How does a small protein grip a surface where greasy side chains and bare glycine backbone lie among charged and polar groups? It has to cover the nonpolar parts without stranding a charge away from water. That is the problem posed by this SRPBCC domain-containing protein from Roseobacter, at a site built from helices, strands and loops.

The target sequence, which may be one domain of the protein, is: MIDLLTSPAGKNPVVISAVFPASSERLFDAWTQADDLRRWFGNDPSDLSAIELDLKVGGLWRFHMRTTSNKSECLEGHYIEIRRPRRLRFSWTHVVVTHDDVVKHTPPSQVDVQFEPMGAATRLTLEHKEISTRSGRLGVGTGWHNSLKALSHLLGETV

The starting design, a 65-residue minibinder, is: SEKELKKAFEKAFEEAEKNGDYDFDPEKIKEEAPGFKVSFFDFFFYFLLFGDDDDDDAFFISDRR

In silico complex, binder last:
């Protein structure tokens, strides 16, 4: 089980890092292939109904959540930088559409993921910046923390 | 109730700040709000889940009355 190192909870930006027992190429691919993302992003794959990825700079990505409580939710954004296998940067927006067709969304934020090879292992550093609210940073930090633990389990099973 | 779920998430966030990291046991949500099916994605969406009470700080509510 990996140890996650984080910036202080609630601080801006949100920073999480860990050393994974996988190459930077494998980690990068786990972040950019829908079949992998379905297995590790979030703690319950049944919560995702669809994943859309257009893996090019300016390309759109969208994760469609399985919804309850009379609303639909997605995470979406576009790729800002794609430098396989060392860096992936993308924008990030939470979108909720309620039953009465009211659309709420966050301001865009940015995620910067860096993969630093360390022999057969890789240090992943995730920075999620431009989240203006404390509650948003706490929620995002908790979500990433749990998702990255799931990624560790995925990679440990295949090794 | 929804109020119980909001309270459970607020306790989780307080615990994260107290501990100085984001390591939170999700089973605590079930204890505080039984009957709710909660995934870790709900932490990503907390702001939008509970920002419509008296708190109108979702910046881009387009075409909202």
């Amino acid at each position: 089980m990996i140890d996650l190192l984080t910036s202080p909870a609630g601080k801006n930006p949100v920073v999480i890092s860990a050393v994974f027992p996988a190459s930077s190429e494998r980690l990068f691919d786990a972040w950019t292939q829908a079949d992998d993302l379905r297995r590790w992003f979030g703690n319950d794959p049944s919560d995702l109904s669809a994943i859309e990825l257009d893996l090019k700079v300016g390309g759109l990505w969208r994760f469609h959540m399985r919804t309850t409580s009379n609303k639909s939710e997605c995470l979406e954004g576009h790729y800002i930088e794609i430098r396989r296998p060392r860096r992936l940067r993308f924008s990030w927006t939470h979108v909720v559409v309620t039953h009465d067709d009211v659309v709420k969304h966050t301001p865009p934020s940015q995620v910067d993921v860096q993969f630093e090879p360390m022999g057969a292992a890789t240090r992943l550093t995730l920075e999620h910046k431009e989240i203006s609210t404390r509650s948003g940073r706490l929620g995002v930090g908790t979500g990433w923390h749990n998702s990255l633990k799931a990624l560790s389990h995925l990679l440990g099973e295949t090794v | 109730s929804e109020k119980e779920l909001k309270k459970a998430f607020e306790k989780a966030f307080e615990e994260a700040e107290k501990n100085g990291d984001y390591d939170f046991d999700p089973e605590k949500i079930k204890e505080e709000a039984p009957g709710f099916k909660v995934s870790f994605f709900d932490f990503f969406f907390y702001f939008l889940l509970f920002g419509d009470d008296d708190d109108d700080d979702a910046f881009f509510i387009s075409d909202r009355r």

Every structure and binding outcome here is computed, and none is measured. Each step mutates the parent sequence, meaning the best design so far, and is compared with it.

What happens when the binder takes Glu17Met, Leu48Val, Phe59Glu and Phe60Leu together? Predicted affinity is lower, and the mutations are dropped. In the parent, Glu17 forms a salt bridge with target Arg134, Leu48 rests on the target strand around His94 and Val96, and Phe60 meets target His105 and Pro107. The variant cannot be placed reliably on the target, so the cost may lie in the missing charge, the smaller side chains or both.

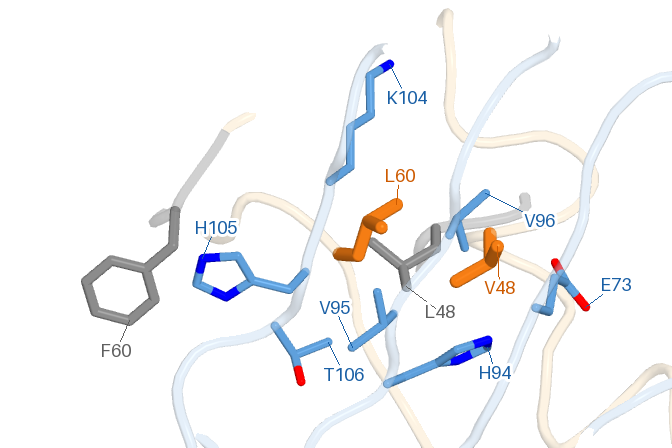
Leu48Val and Phe60Leu near target His94, Val96 and His105, with old side chains gray, new ones orange and target residues blue. These views use one predicted model apiece and draw its polar contacts as dashes; the description keeps to bonds found in a majority of the models.

How do Phe24Ile, in a loop, and Phe47Leu, in the third helix, fare as a pair? They come out ahead in the prediction and are carried forward. Phe24 only grazes target Asn146, whereas Ile24 settles against target Thr142. Leu47 trades the ring's contacts with target Thr106 and Thr133 for Gly136. Smaller aliphatic groups may fit this target helix better, though neither mutation can claim the gain alone.

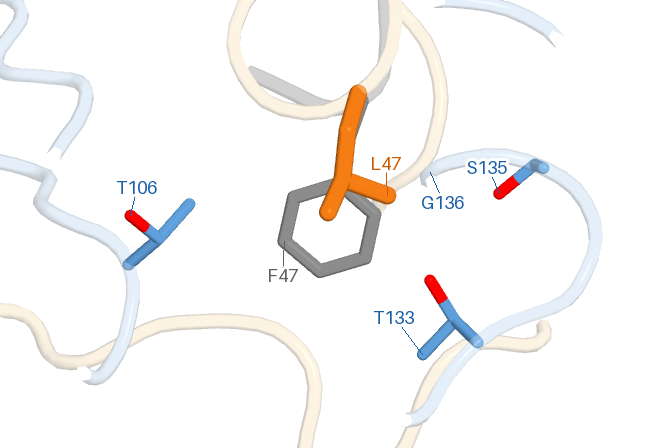
Phe47Leu with target Thr106, Thr133, Ser135 and Gly136.

What does Lys37Tyr do in the loop before the third helix? It is expected to reduce affinity, so the lysine stays. Its salt bridge with target Asp47 gives way to a hydrogen bond from tyrosine to target Asp44. With both aspartates nearby, a positive charge probably serves better than a neutral hydroxyl.

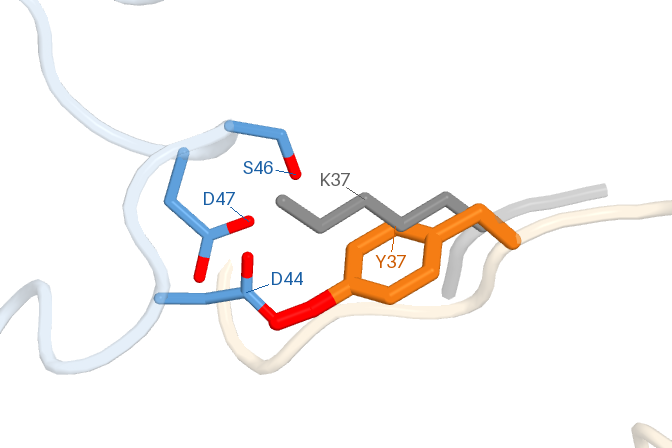
Lys37Tyr beside target Asp44, Ser46 and Asp47.

And Phe40Val, at the start of the third helix? This step is superior by the score and joins the parent sequence. Valine keeps the ring's contacts with target Gly42, Asn43 and Asn146 and adds Gly143. Glycine leaves the target's backbone exposed, and a compact side chain plausibly lets the binder approach it more closely.

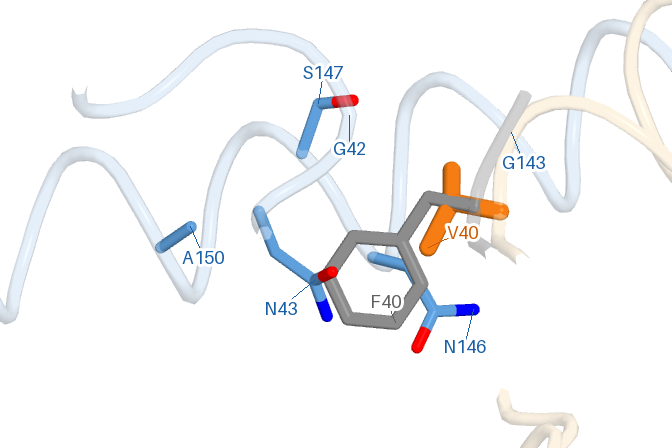
Phe40Val among target Gly42, Asn43, Gly143 and Asn146.

Does Ile29Val, in the second helix, make a difference? Predicted affinity is essentially unchanged, and the parent is retained. Neither side chain makes lasting contact with the target, so removing a methyl group leaves the interface much as it is.

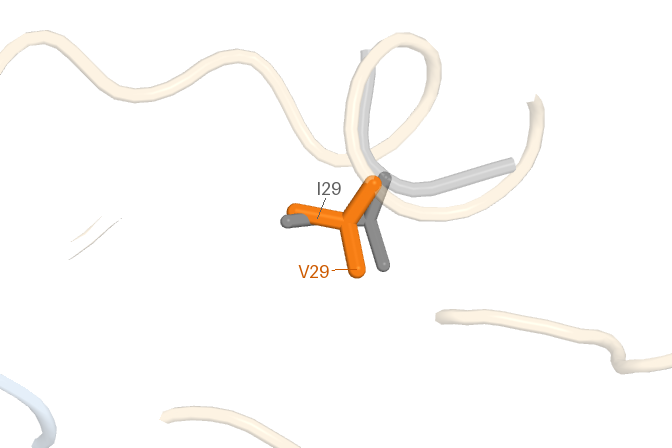
Ile29Val, with no target residue close enough to draw.

What follows from combining Ile24Glu, Lys37Pro, Phe43Arg and Leu47Tyr? The variant falls far behind in the prediction and is discarded, with no dependable bound structure. In the parent, Ile24 and Phe43 both cover target Thr142, Leu47 touches target Gly136, and Lys37 pairs with target Asp47. Putting charges on that closely covered helix could be costly, but so could losing the salt bridge or enlarging position 47.

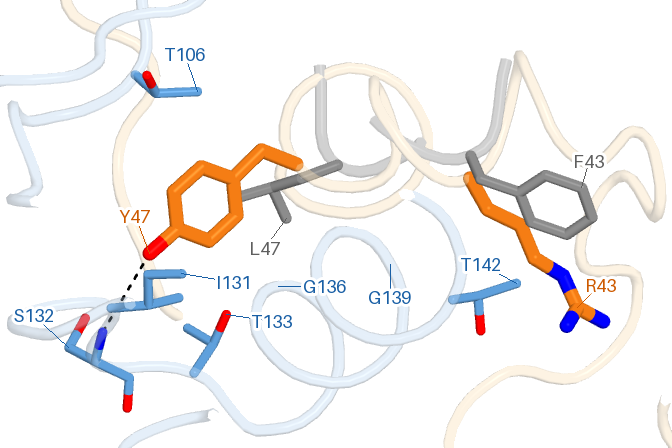
Leu47Tyr and Phe43Arg near target Thr133, Gly136, Gly139 and Thr142.

Where do Phe45Leu, Phe59Thr and Phe60Met leave the design? They are inferior by the score and are not kept. Leu45 still reaches target Met65, Leu75 and His94 but lets go of Glu73, Cys74 and Val96. In the binder's last loop, Met60 touches target Lys104, while Phe60's contacts with target His105 and Pro107 disappear, as does the backbone hydrogen bond from binder Ser62 to target Val103. The penalty could come from either region.

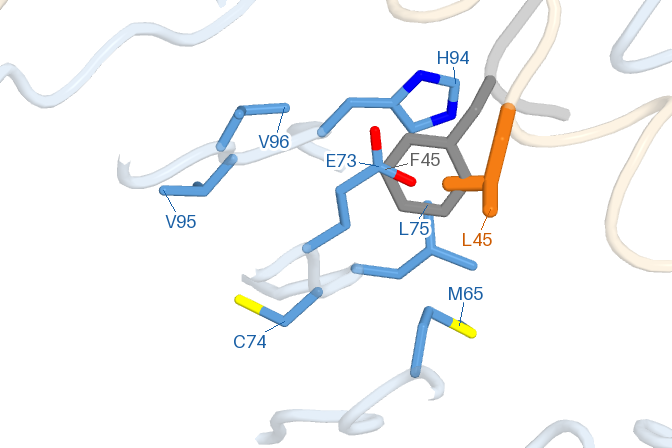
Phe45Leu facing target Met65, Glu73, Leu75, His94 and Val96.

How about Asp25Thr, Phe41Leu, Phe45Ile and Ile61Leu? Together they are expected to enhance affinity, and all enter the parent sequence. Leu41 keeps the old contacts with the target's Phe41, Gly42, Asp47, Leu48 and Met65, giving up Leu75. Ile45 touches only target Met65 and His94. Leu61 now leans on target Lys104, Thr25 brushes target Asn146, and binder Ser39 gains a hydrogen bond to target Asp47.

The contacts do not fully explain this gain, since the third helix now touches less of the target. They do suggest that shrinking position 45 need not be what costs the previous step.

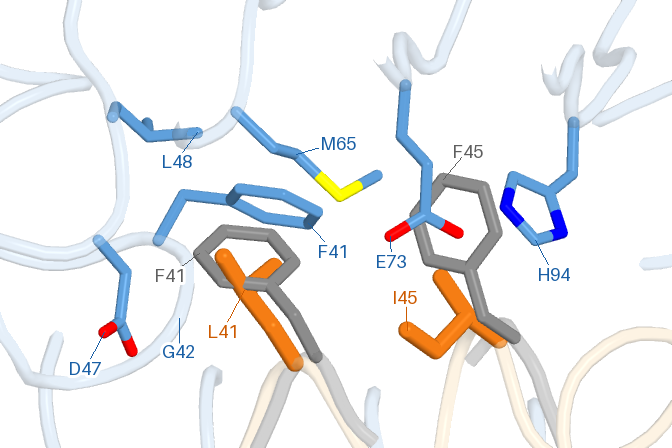
Phe41Leu and Phe45Ile with the target's Phe41, Leu48, Met65 and His94.

What is the effect of Tyr22Gln, in the loop after the first helix? Predicted affinity is much lower, so the tyrosine remains. Its ring lies between the target's N-terminal segment (Thr6, Ala9, Val14) and a target helix (Leu138, Gly141, Thr142, His145), and it hydrogen-bonds to the backbone of target Gly10. Glutamine holds on to Ala9 alone, apparently unable to fill that space.

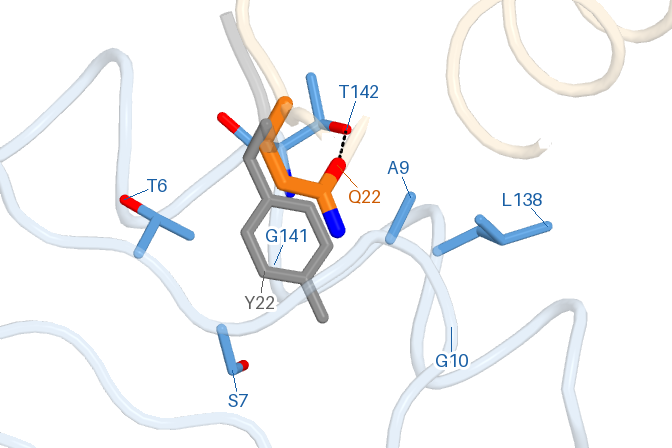
Tyr22Gln among target Thr6, Ala9, Gly10, Leu138 and Thr142.

What comes of Glu17Ser, Val40Ala and Leu41Gln? The combination is far inferior by the score and is set aside. Ser17 replaces the salt bridge to target Arg134 with a hydrogen bond, and Ala40 retains only target Asn146. Gln41 bonds to the backbone of target Gly42 but leaves the target's Phe41 and Leu48. New hydrogen bonds seem poor payment for the lost nonpolar cover, although the individual costs cannot be separated.

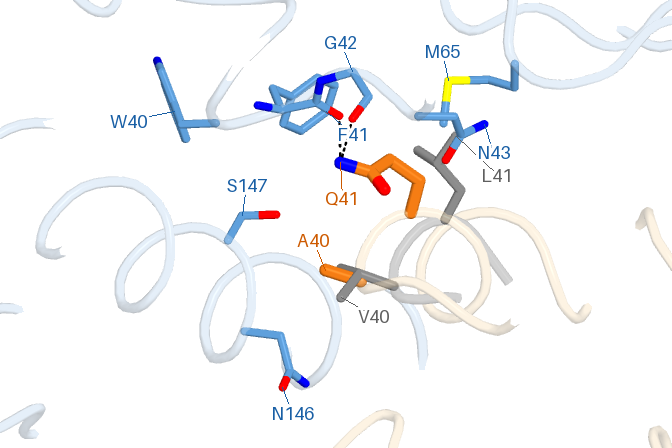
Leu41Gln and Val40Ala near the target's Phe41, Gly42, Asn43 and Asn146.

How does the binder respond to Phe43Asn, Phe44Tyr, Phe60His and Ser62Trp? These are expected to reduce affinity sharply and are left out. No trustworthy complex emerges. The parent's Phe44 occupies a pocket lined by the target's Phe41, Trp92, Val140, Gly143 and Trp144, where an added hydroxyl might lack a partner. That is only one candidate, since Phe43's cover of target Thr142 and the loop along target Val103 and His105 change too.

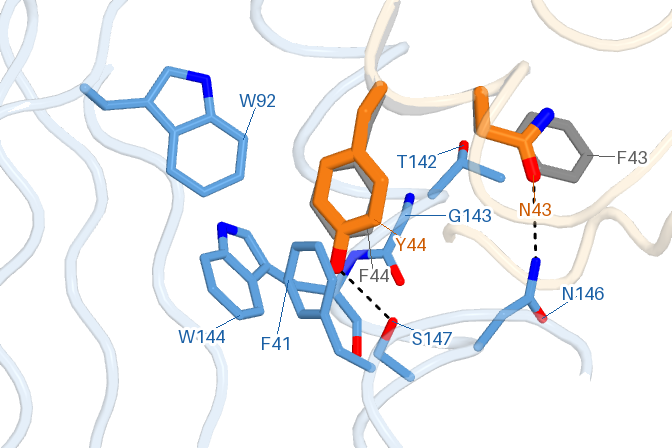
Phe44Tyr and Phe43Asn with the target's Phe41, Trp92, Thr142 and Trp144.

What does Phe60Leu do by itself? It comes out level in the prediction, and the parent stands. Phe60 lies against target His105 and Pro107, with a backbone hydrogen bond to His105, while Leu60 has no persistent partner. Those contacts therefore seem to be worth little, which points to the other mutations as the likelier trouble in the first step.

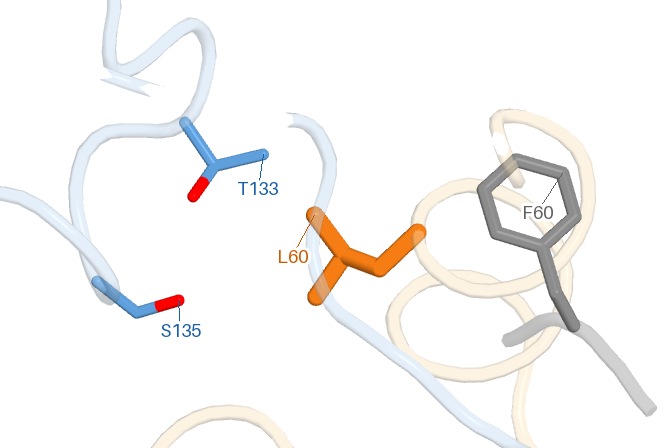
Phe60Leu near target Thr133 and Ser135, with the old binder laid onto the new pose.

What about Ile24Val? The two designs are about equal by the score, so isoleucine stays. Valine preserves both the contact with target Thr142 and the backbone hydrogen bond to target Asn146. Binder Phe13 and Asp55 pick up contacts elsewhere, to no clear benefit. Either branched side chain appears adequate here.

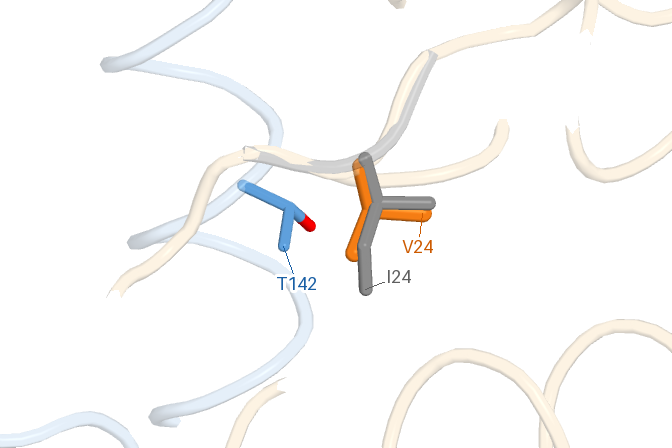
Ile24Val beside target Thr142.

Does Ser39Asn, just before the third helix, shift the balance? It is expected to leave affinity about the same and is not adopted. Both residues hydrogen-bond to target Asp47, so the amide seems simply to take over the hydroxyl's job.

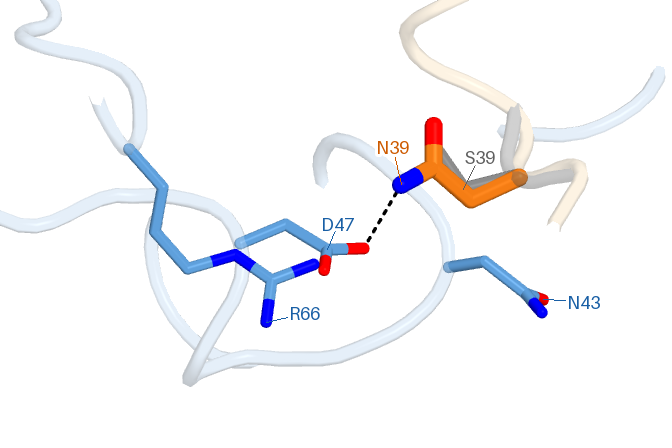
Ser39Asn with target Asn43, Asp47 and Arg66.

What if leucine and phenylalanine swap places through Phe43Leu and Leu47Phe? The swap comes out behind in the prediction, and the parent is kept. Leu43 still covers target Thr142 and adds Gly143, while position 47 moves from target Thr106 to Ser135. Neighboring binder Leu48 loses target Lys104 and His105. A ring at 47 may disturb this end of the helix, which would agree with the earlier step that removes it, but neither step tests that position alone.

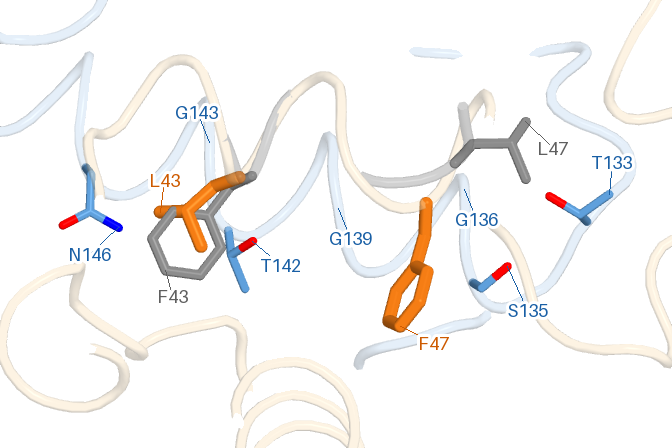
Phe43Leu and Leu47Phe along target Ser135, Gly136, Thr142 and Gly143.

How does Tyr22Asn compare with the parent? Its predicted affinity is far lower, and it is discarded. Asparagine still touches target Thr6, Ala9, Gly141, Thr142 and His145, but loses Val14 and Leu138, and its hydrogen bond goes to the backbone of Ser7 instead of Gly10. Since both amides fare badly despite their different contacts, the ring's size and nonpolar surface probably matter most.

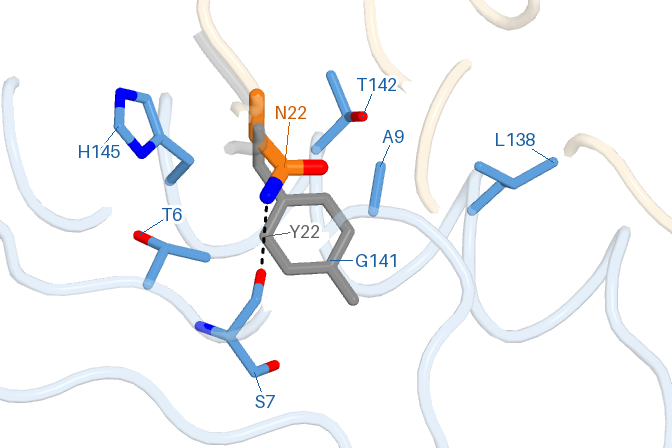
Tyr22Asn among target Thr6, Ser7, Ala9, Leu138 and His145.

What results from Phe13Asp, Tyr22His and Phe60Gln? The design is much inferior by the score and goes no further. Its placement on the target is uncertain. The parent's Phe13 covers target Leu138 and Gly139, an unlikely home for a carboxylate, and histidine is smaller and more polar than Tyr22. Either change could account for the drop.

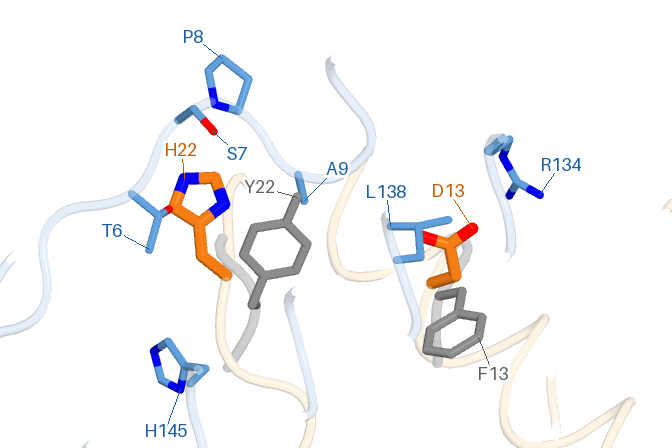
Tyr22His and Phe13Asp near target Ala9, Leu138 and His145, with the variant laid onto the earlier design's pose.

How do Phe13Val, Gly20Ala, Phe43Val and Asp56Glu fare? They land far behind in the prediction and are dropped, again without a convincing bound arrangement. The parent's Phe13 and Phe43 cover the target helix from Leu138 to Thr142, and valines may be too short to do so. Alanine could also strain the binder loop that skirts the target's N-terminal segment, while Asp56 has no regular contact to lose.

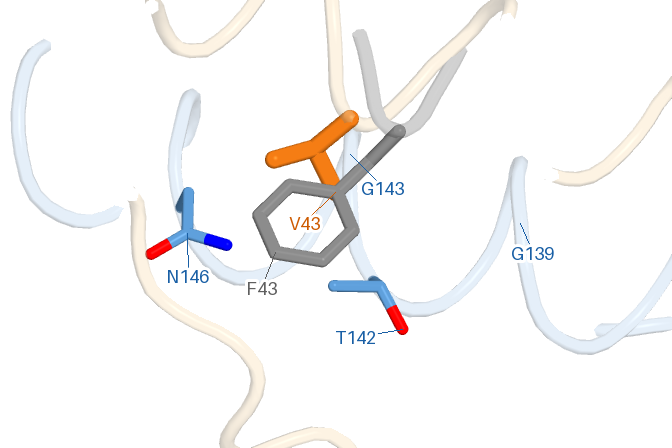
Phe43Val facing target Gly139, Thr142, Gly143 and Asn146.

What happens with Glu17Trp, Asp21Asn and Ala58Asp? Predicted affinity is higher, and the mutations are carried forward. Trp17 gives up the salt bridge and target Leu138 but spreads over target Ala9, Gly10, Lys11 and Arg134. Binder Glu14 takes over the pairing with Arg134, and binder Gly20 gains a backbone hydrogen bond to Ala9, although binder Asp23 loses its salt bridge to target Lys149. Asn21 and Asp58 only skim the surface, so the tryptophan is the likeliest contributor, though it is not tested alone.

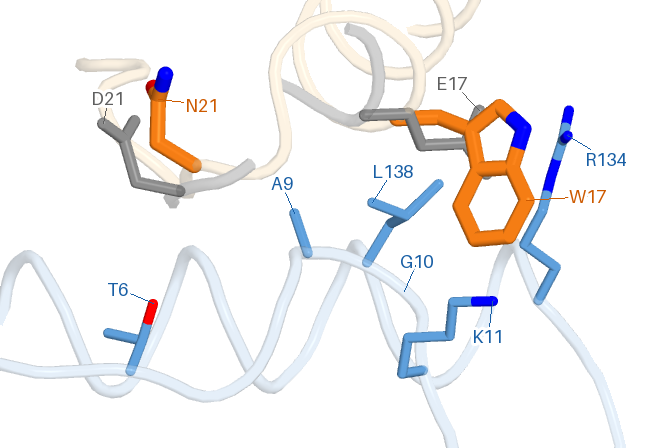
Glu17Trp and Asp21Asn with target Ala9, Gly10, Lys11 and Arg134.

This variant is the best overall, far ahead of the starting design in the prediction and with a confidently modelled interface. Its sequence is: SEKELKKAFEKAFEEAWKNGNYDITPEKIKEEAPGFKVSVLDFFIYLLLFGDDDDDDDFFLSDRR

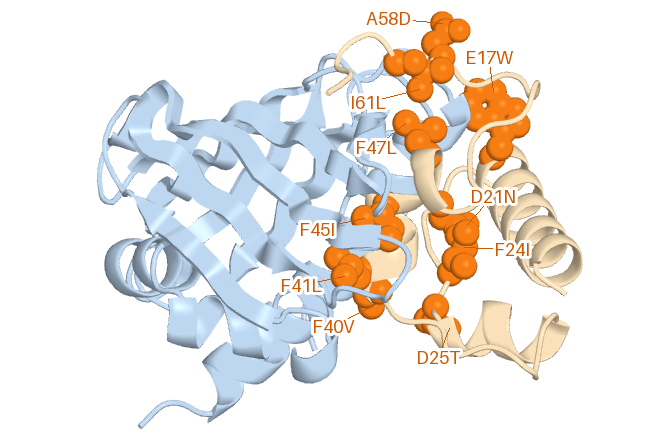
The whole final complex, with the target pale blue, the binder pale orange and side chains that differ from the start as orange spheres.

What, then, does this target want? The predictions most clearly favor tyrosine at binder position 22, wedged between the target's N-terminal segment and helix, with Trp17 nearby and Glu14 answering target Arg134. They also favor a nonpolar face on the third helix: Phe44 in the aromatic pocket, Phe43 over target Thr142, compact Val40, and aliphatic residues at 41, 45, 47 and 48. Phe13 and isoleucine or valine at 24 extend that cover, while Lys37 and a hydrogen-bond donor at 39 meet the target's aspartates. Apart from positions 22, 24, 37, 39 and 40, these preferences rest on contacts and grouped mutations.

The predictions tolerate valine at 29 and leucine at 60. They disfavor amides at 22, tyrosine in place of Lys37, and combinations that shrink Phe13 or Phe43 or bring polar groups onto the buried face.